The site on this target, a RelE/ParE family toxin from Caulobacteraceae, poses a mixed chemical problem. A helix presents leucines and a phenylalanine, while charged and polar groups lie along it and on the neighboring strands and loops. A binder has to cover the greasy surface without leaving those groups short of partners. Every structure and outcome here is a prediction, with no measured affinity behind it.

The target sequence: MAGEIRVRIVKWTTPAQQSAERFLDLLLGLNSLAAKRASEEIQAATRRLVYMPTPGRASQRWPGARELSLVRWKKLIVFKILPDRISVIAFLDARQDLDVIDLSEV

The starting nanobody: QVQLQESGGGLVQPGGSLRLSCAASGSVSSLSGMGWYRQAPGKQRELVAAILNDGVTNYADSVKGRFTISRDNAKNTVYLQMNSLKPEDTAVYYCTAADLHALYRYWGQGTQVTVSS

Predicted starting complex, target first:
């Protein structure tokens, strides 16, 4: 019996993509090697979302969402697993006040 | 709200040295890195040197081996030691600071460095 592999597409919401782009642009303005490394780590995290059956951890703050930490950069990738895709809904700083951020309608 | 104050610019002969200082004040605990840009007349503003909070430094190729960036974390101050100065180093030097967590960048007012024979 042959197994069927379903490939989920990862889509970033516009606010999540803009946050990641601004982070990389600011970092590039200080250190281009650091920016390249950070971009590679974000891309690697995105690949893990596609290939892992249960990527990240369930979010206690945002029910229905999951979280993946980029520990080196103190960043948090927040995403939802949907029937047809993985939706990255936020790219946040783990040090900010996360309890005031409302992602319920994203 | 971070304010950046540069000092140490001036007129120097080729081969001379200057040390720039940039003191950061205000909400400085959130800063992730600091550095120096410069802008010569008719040219685009360019990175000179930067230092991240973990101590990692970065230099423009044109200044490697001649300029050294350092930071005093207790004083929230970065320094740029500029040795073997050339006329091509003539520019307004701007201190910059970035908060990579809040996604903001701050700029100082600039200090003139003139290297003239």
């Amino acid at each position: 019996m042959a197994g069927e592999i379903r490939v989920r597409i990862v889509k970033w919401t516009t606010p999540a993509q803009q946050s990641a782009e601004r982070f990389l642009d600011l970092l590039l303005g200080l250190n281009s090697l650091a920016a390249k490394r950070a971009s590679e780590e974000i891309q690697a995290a995105t690949r893990r979302l596609v290939y892992m059956p249960t990527p990240g951890r369930a979010s206690q703050r945002w029910p229905g969402a999951r979280e993946l930490s980029l520990v080196r950069w103190k960043k948090l990738i927040v995403f939802k697993i949907l029937p047809d895709r993985i939706s990255v809904i936020a790219f946040l700083d783990a040090r900010q006040d996360l309890d005031v951020i409302d992602l319920s309608e994203v | 709200q971070v304010q950046l104050q540069e000092s140490g610019g001036g007129l120097v002969q080729p081969g001379g040295s200057l040390r720039l200082s940039c003191a950061a004040s205000g909400s400085v605990s959130s800063l992730s890195g600091m550095g120096w840009y410069r802008q010569a007349p008719g040219k685009q503003r360019e990175l000179v040197a930067a230092i991240l909070n973990d101590g990692v430094t970065n230099y423009a190729d044109s200044v490697k081996g001649r300029f050294t960036i350092s930071r005093d974390n207790a004083k929230n101050t970065v320094y740029l030691q500029m040795n073997s100065l050339k006329p091509e180093d003539t520019a307004v030097y701007y201190c910059t600071a970035a908060d990579l967590h809040a996604l903001y960048r701050y700029w100082g007012q600039g200090t003139q460095v003139t290297v003239s024979s």

Residues are numbered sequentially along each chain, not by an antibody scheme. Each variant is built on the reference, the best design so far, which at first is the starting nanobody. Its CDR3 lays Leu100, Leu103 and Arg105 along the toxin's helix, around Phe23 and Leu26. Its CDR2 covers the toxin's Leu30 and Asn31, and framework Tyr37 hydrogen-bonds to the backbone of the toxin's Gly29. All mutations are in the nanobody.

The first variant has alanine in place of Val56 and asparagine in place of Arg105, and computed binding goes down. Val56 only grazes the toxin's Asn31, whereas Arg105 lies against the toxin's Leu26 and hydrogen-bonds to its backbone. Asparagine may be too short to do both, though the variant has no reliable pose to check this against.

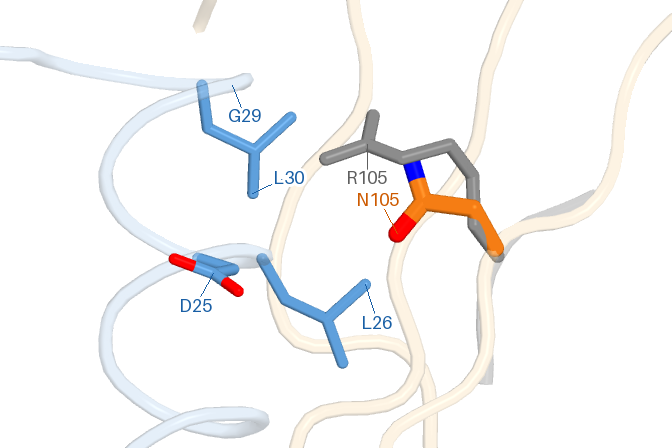
Asparagine (new, orange) in place of Arg105 (old, gray), with the toxin's Asp25, Leu26, Gly29 and Leu30 in blue. Dashes in these pictures mark polar contacts in a single prediction; only those that persist from model to model count as bonds in the text.

With histidine in place of Thr96, aspartate in place of Leu103 and phenylalanine in place of Tyr104, the modelled interaction gets weaker. No dependable pose emerges. Thr96 and Tyr104 are marginal contacts, but Leu103 rests on the toxin's Ser19, Arg22, Phe23 and Leu26, with a backbone hydrogen bond to Arg22. Stripping water from a carboxylate there would probably be costly, even with an arginine nearby.

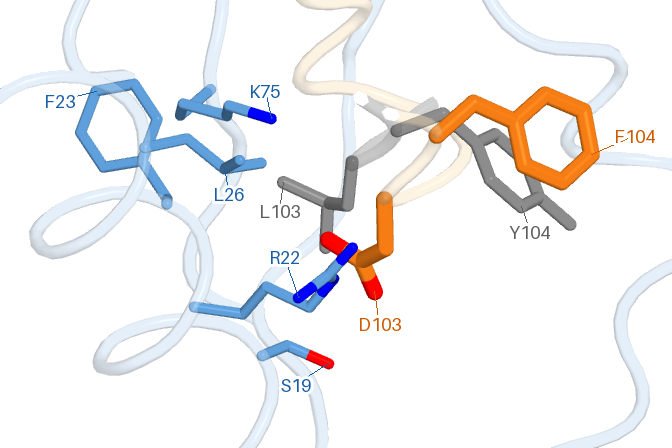
Aspartate at 103 and phenylalanine at 104, overlaid on the reference pose beside the toxin's Ser19, Arg22, Phe23 and Leu26.

Tyrosine in place of Leu52, proline in place of Ala98 and tyrosine in place of Asp99 make the nanobody far less likely to bind, by the model. In the reference, Leu52 and Ala98 both meet the toxin's Leu30, Leu52 also reaches its Leu27, and Asp99 hardly touches the target. A ring could crowd this patch and proline could distort CDR3, but the placement is too uncertain to tell.

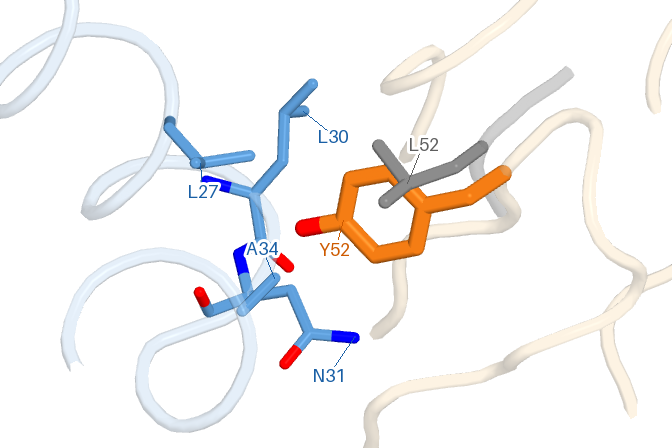
Tyrosine in place of Leu52, overlaid on the reference pose near the toxin's Leu27, Leu30 and Asn31.

The next variant carries glutamate in place of Asp99, histidine in place of Leu103 and phenylalanine in place of Tyr104. Computed binding drops sharply, and the model cannot settle on a pose. Two of these mutations are conservative and peripheral, so suspicion falls on position 103, where a flat, polar ring seems a poor substitute for leucine against the toxin's Phe23 and Leu26.

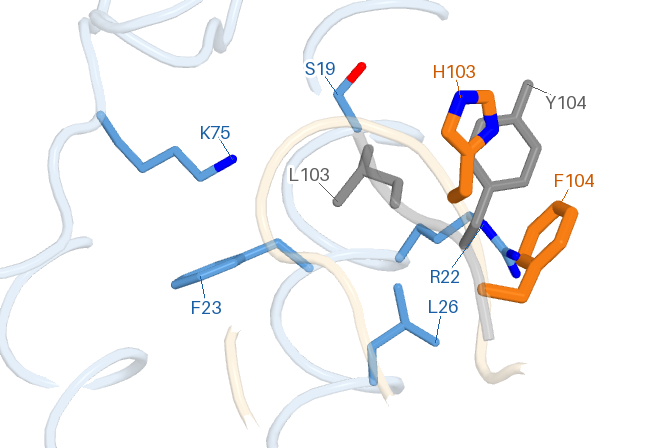
Histidine at 103 and phenylalanine at 104, superposed on the reference pose with the toxin's Arg22, Phe23 and Leu26.

Given threonine in place of Asn58, methionine in place of Leu100 and asparagine in place of Arg105, the modelled interaction gets much weaker. All three original residues make real contacts. Asn58 hydrogen-bonds to the backbone of the toxin's Leu30, Leu100 covers its Phe23, Leu26 and Leu27, and Arg105 holds its Leu26. Without a trustworthy pose, the loss cannot be divided among them.

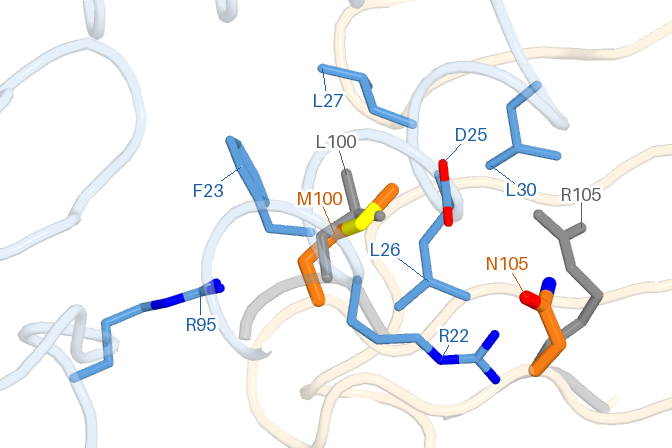
Methionine at 100 and asparagine at 105, with the toxin's Phe23, Asp25, Leu26 and Leu27.

Glutamine in place of Thr57 and asparagine in place of Leu100 send computed binding steeply down. The complex is no longer well defined. Thr57 merely brushes the toxin's Asn31, so position 100 is the likelier cause. Asparagine is close to leucine in size and could in principle keep the backbone hydrogen bond to the toxin's Lys75, but its amide would face a cluster of nonpolar side chains.

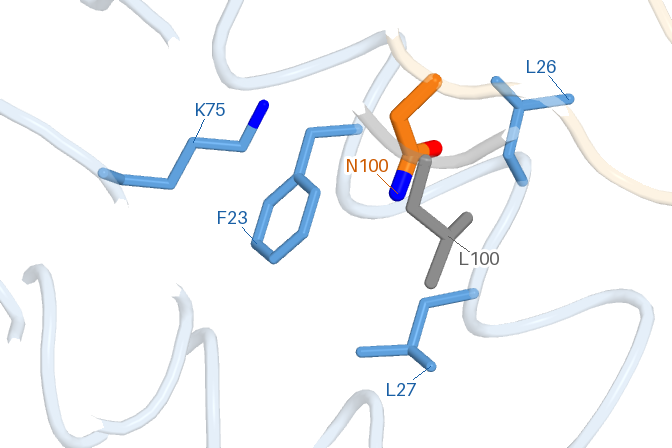
Asparagine in place of Leu100, overlaid on the reference pose among the toxin's Phe23, Leu26, Leu27 and Lys75.

With aspartate in place of Asn58 and serine in place of Tyr104, the nanobody is more likely to bind, by the model. Residue 58 stays against the toxin's Asn31 but trades its hydrogen bond to the Leu30 backbone for bonds to the backbone and side chain of the toxin's Ser32. A carboxylate is a good acceptor for both an amide NH and a hydroxyl, which may explain the gain. Ser104 stays as peripheral as the tyrosine, though its share is not isolated. Both mutations pass into the new reference.

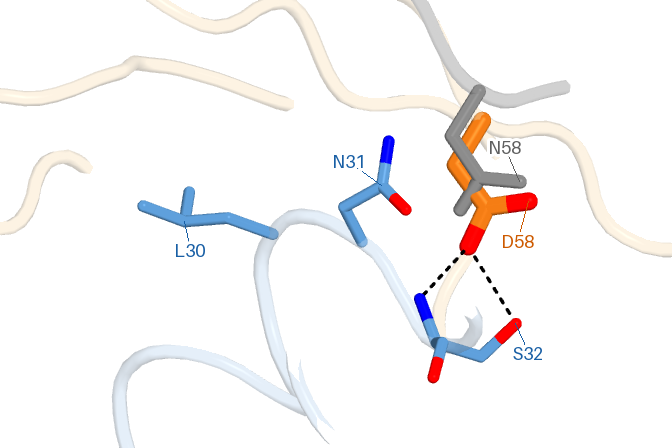
Aspartate in place of Asn58, beside the toxin's Leu30, Asn31 and Ser32.

Phenylalanine in place of Gly33 and serine in place of Arg105 weaken the modelled interaction greatly. No convincing pose remains. Gly33 sits just at the edge of the toxin's Leu30, where there may be no room for a ring, and serine lacks the reach with which arginine lies along the toxin's Leu26. Either could be responsible.

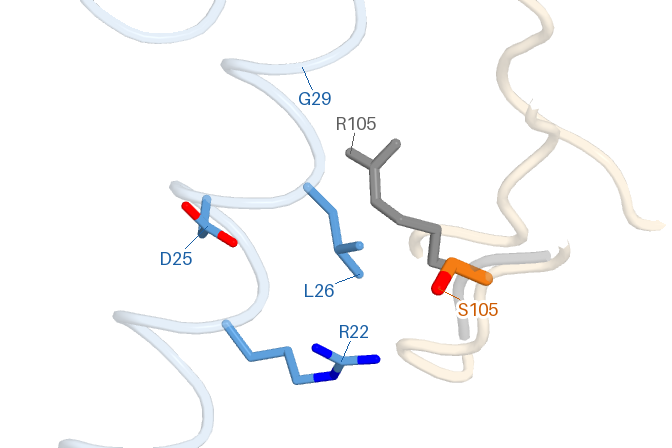
Serine in place of Arg105, set on the reference pose near the toxin's Arg22, Asp25, Leu26 and Gly29.

For methionine in place of Ala50, tryptophan in place of Leu52 and glycine in place of Ser104, computed binding falls a long way. Ala50 and Leu52 both already touch the toxin's Leu30, so enlarging them together plausibly overfills the space around it. Glycine may also loosen CDR3. The model offers no firm pose to test either idea.

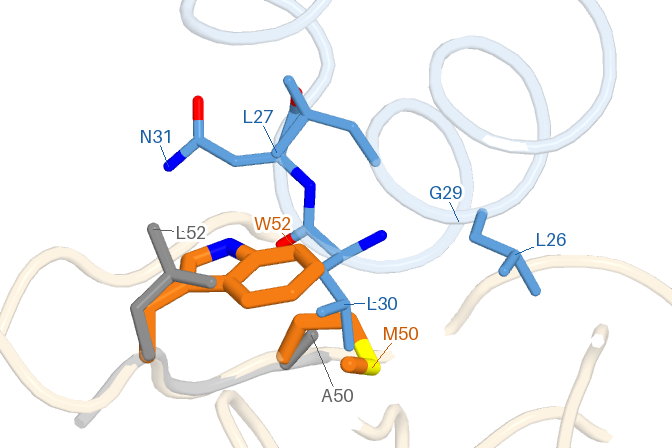
Methionine at 50 and tryptophan at 52, overlaid on the reference pose around the toxin's Leu27, Leu30 and Asn31.

Next come threonine in place of Val28, serine in place of Val56 and methionine in place of His101, and the modelled interaction gets stronger. Position 28 makes no steady contact before or after, and position 56 still only skims the toxin's Asn31. The visible change is at 101. Histidine hydrogen-bonds to the toxin's Asp93 and packs against Asp93 and Arg95, while methionine gives up the bond and extends the packing to Gln96. A long, flexible side chain may fit the carbon-rich stems of these polar residues better. This variant becomes the reference, with all three mutations.

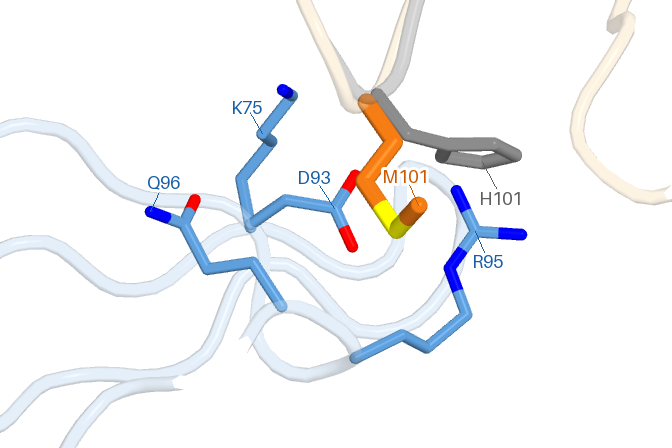
Methionine in place of His101, with the toxin's Asp93, Arg95 and Gln96.

Histidine in place of Ser56 and glutamate in place of Arg105 leave the nanobody much less likely to bind, by the model. Its position on the toxin becomes uncertain. Ser56 contributes little contact, while Arg105 in this reference still lies on the toxin's Leu26. Glutamate shortens that side chain and puts a negative charge near the toxin's Asp25, which could repel it.

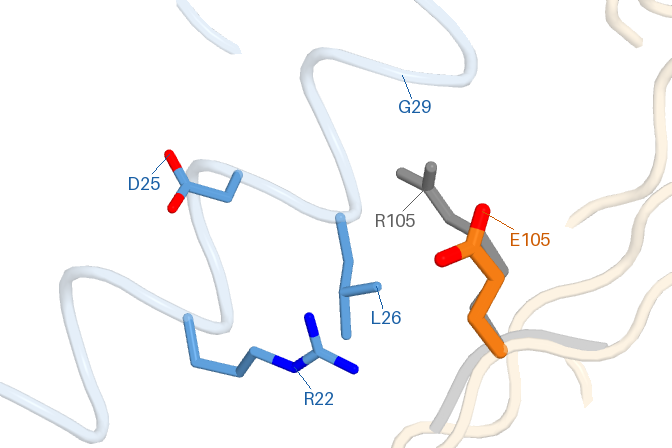
Glutamate in place of Arg105, superposed on the reference pose near the toxin's Arg22, Asp25 and Leu26.

With phenylalanine in place of Leu103 and aspartate in place of Ser104, computed binding goes down heavily, and no pose is predicted with confidence. Phenylalanine keeps position 103 hydrophobic, so if the loss arises there, the surface from the toxin's Ser19 to Leu26 seems to select for shape too. Ser104 scarcely meets the target, but an effect of aspartate on the loop cannot be excluded.

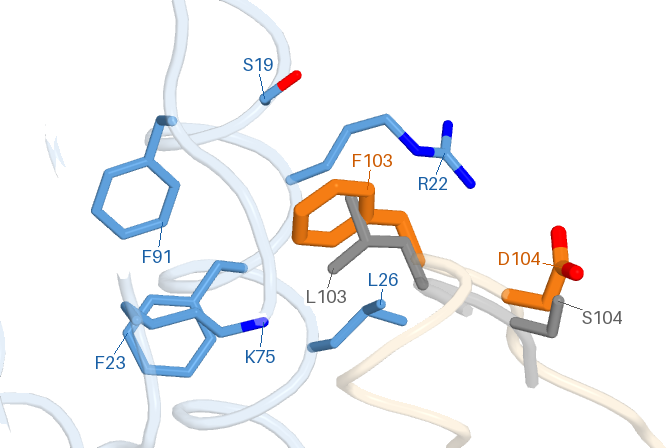
Phenylalanine at 103 and aspartate at 104, with the toxin's Ser19, Arg22, Phe23, Leu26 and Phe91.

Threonine in place of Leu52 and asparagine in place of Met101 give a weaker modelled interaction. Leu52 covers the toxin's Leu27, Leu30 and Asn31, whereas threonine barely reaches Leu30. Asn101 keeps the toxin's Asp93 but loses Arg95 and Gln96, and Tyr37 loses its hydrogen bond to the toxin's Gly29. The nanobody's Leu100 gains contact with the toxin's Leu30, and Arg105 forms a salt bridge with its Asp25, but these apparently do not make up for what the shorter side chains give away.

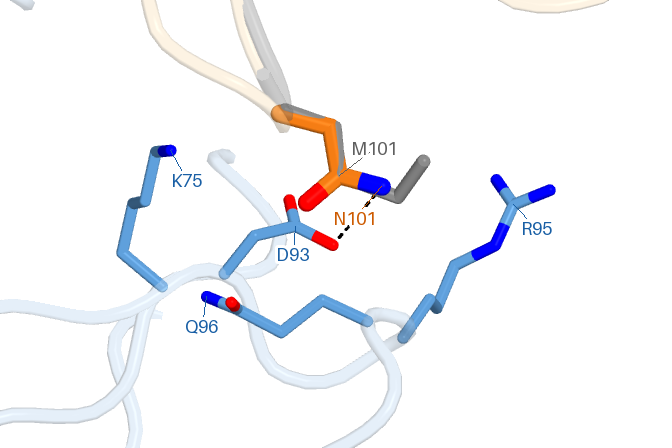
Asparagine in place of Met101, near the toxin's Asp93, Arg95 and Gln96.

A variant with phenylalanine in place of Ser56, serine in place of Asp58 and asparagine in place of Leu103 is far less likely to bind, by the model. There is no reliable pose to inspect. It removes the carboxylate that bonds to the toxin's Ser32 and puts a polar group against its Phe23 and Leu26, so two separate anchors are probably disturbed. The effect of the ring at the marginal position 56 is unknown.

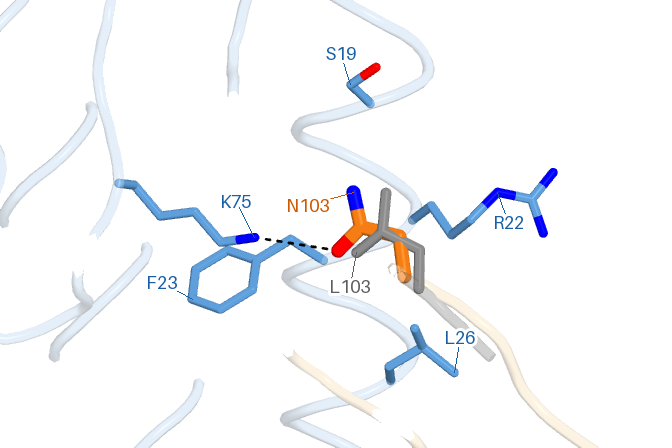
Asparagine in place of Leu103, with the toxin's Ser19, Arg22, Phe23 and Leu26.

Arginine in place of Thr96 and threonine in place of Arg105 bring computed binding down by a wide margin. Thr105 only grazes the toxin's Arg22 and Leu26, where Arg105 packs against Leu26. Arg96 brushes the toxin's Leu26 and Gly29, much as Thr96 brushes Leu30, and the nanobody's Leu100 picks up a contact with Leu30. Moving the arginine evidently does not replace its packing, although the contacts hardly explain so large a loss.

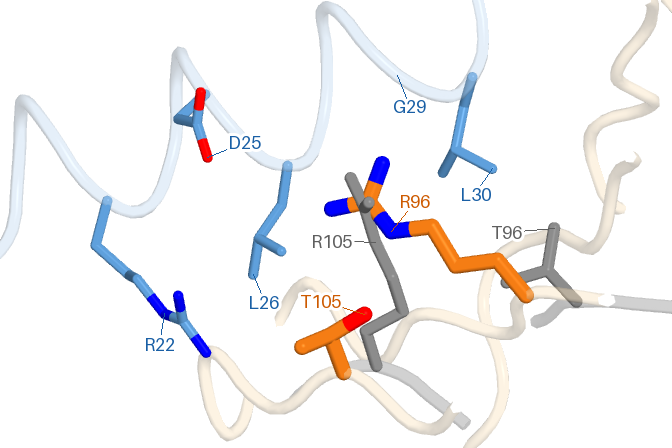
Threonine at 105 and arginine at 96, with the toxin's Arg22, Leu26, Gly29 and Leu30.

With aspartate in place of the nanobody's Ser32 and glutamate in place of Ser104, computed binding goes up. The CDR1 serine has no steady contact, but Asp32 forms a salt bridge with the toxin's Arg95, the residue that Met101 also packs against. Glu104 barely touches the toxin's Arg22 and Leu26, though some attraction to Arg22 is possible. The salt bridge is the more evident explanation, and both mutations are carried into the reference.

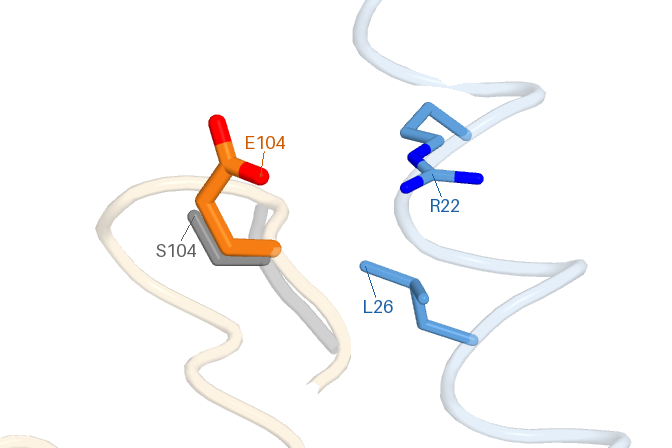
Glutamate in place of Ser104, near the toxin's Arg22 and Leu26.

Asparagine in place of Asp32, leucine in place of Thr57 and glycine in place of Asp58 make the modelled interaction much weaker. Asn32 has nearly the shape of aspartate but no charge, and the link to the toxin's Arg95 disappears. Gly58 loses the hydrogen bond to the toxin's Ser32 and, like residue 57 before and after, only skims its Asn31. This fits a role for both carboxylates without showing which matters more.

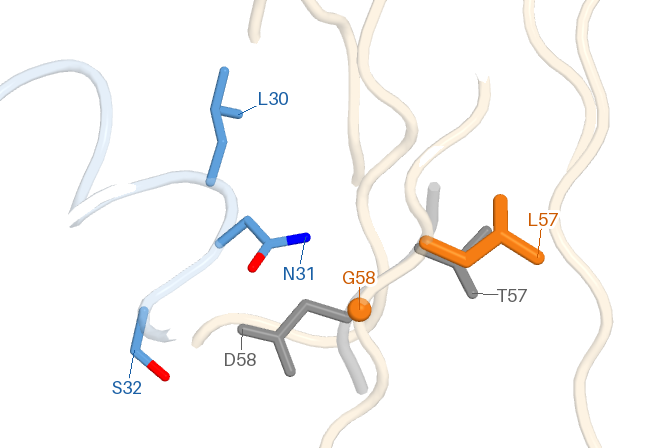
Glycine at 58 and leucine at 57, beside the toxin's Leu30, Asn31 and Ser32.

With phenylalanine in place of Asp32, leucine in place of Gly33 and tyrosine in place of Asp58, the nanobody is much less likely to bind, by the model. No credible pose is found. The rings cannot offer a carboxylate to the toxin's Arg95 or Ser32, and leucine adds bulk beside its Leu30, so lost polar contacts and crowding may both contribute.

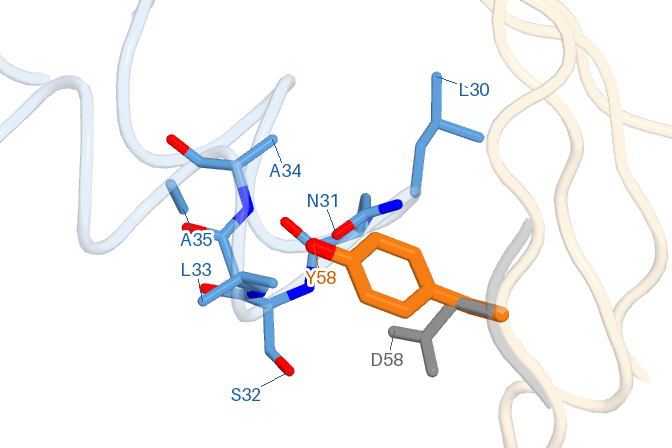
Tyrosine in place of Asp58, overlaid on the reference pose near the toxin's Leu30, Asn31 and Ser32.

The best design overall is therefore the reference carrying Thr28, Asp32, Ser56, Asp58, Met101 and Glu104. Its computed binding is far stronger than that of the starting nanobody, and its interface is predicted with confidence.

Its sequence: QVQLQESGGGLVQPGGSLRLSCAASGSTSSLDGMGWYRQAPGKQRELVAAILNDGSTDYADSVKGRFTISRDNAKNTVYLQMNSLKPEDTAVYYCTAADLMALERYWGQGTQVTVSS

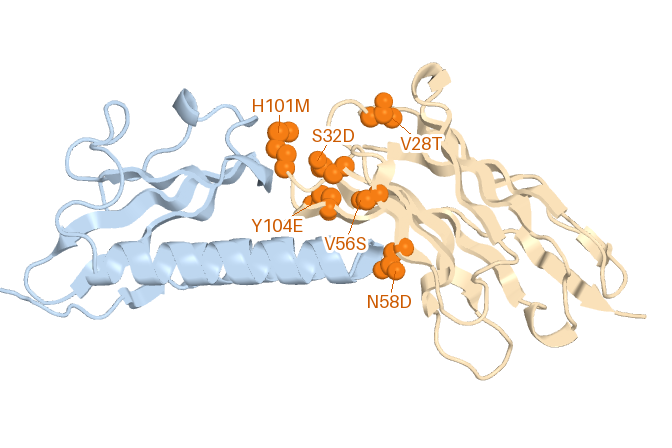
The whole final complex, with the toxin in pale blue, the nanobody in pale orange and the side chains that differ from the start as orange spheres.

For this target, the predictions favor a closely fitted aliphatic center. Leu100 and Leu103 cover the toxin's Phe23 and Leu26, with backbone hydrogen bonds to its Lys75 and Arg22, while Ala50 and Leu52 meet its Leu30. Arg105 supplies a long side chain along the toxin's Leu26, and Tyr37 bonds to the backbone of its Gly29. Around that center, the model prefers carboxylates with specific partners, Asp32 for the toxin's Arg95 and Asp58 for its Ser32, and a flexible methionine at 101 across its Asp93, Arg95 and Gln96. Positions 28, 56 and 104 make little contact and accept some change.

The predictions argue against polar residues at 100 or 103, aromatic rings at 52 or 103, added bulk at 33 or 50, shorter side chains at 52, 101 or 105, and removal of the two aspartates. Because every variant combines mutations, these preferences are inferences, best supported at 103 and 105, where several different replacements all accompany weaker computed binding.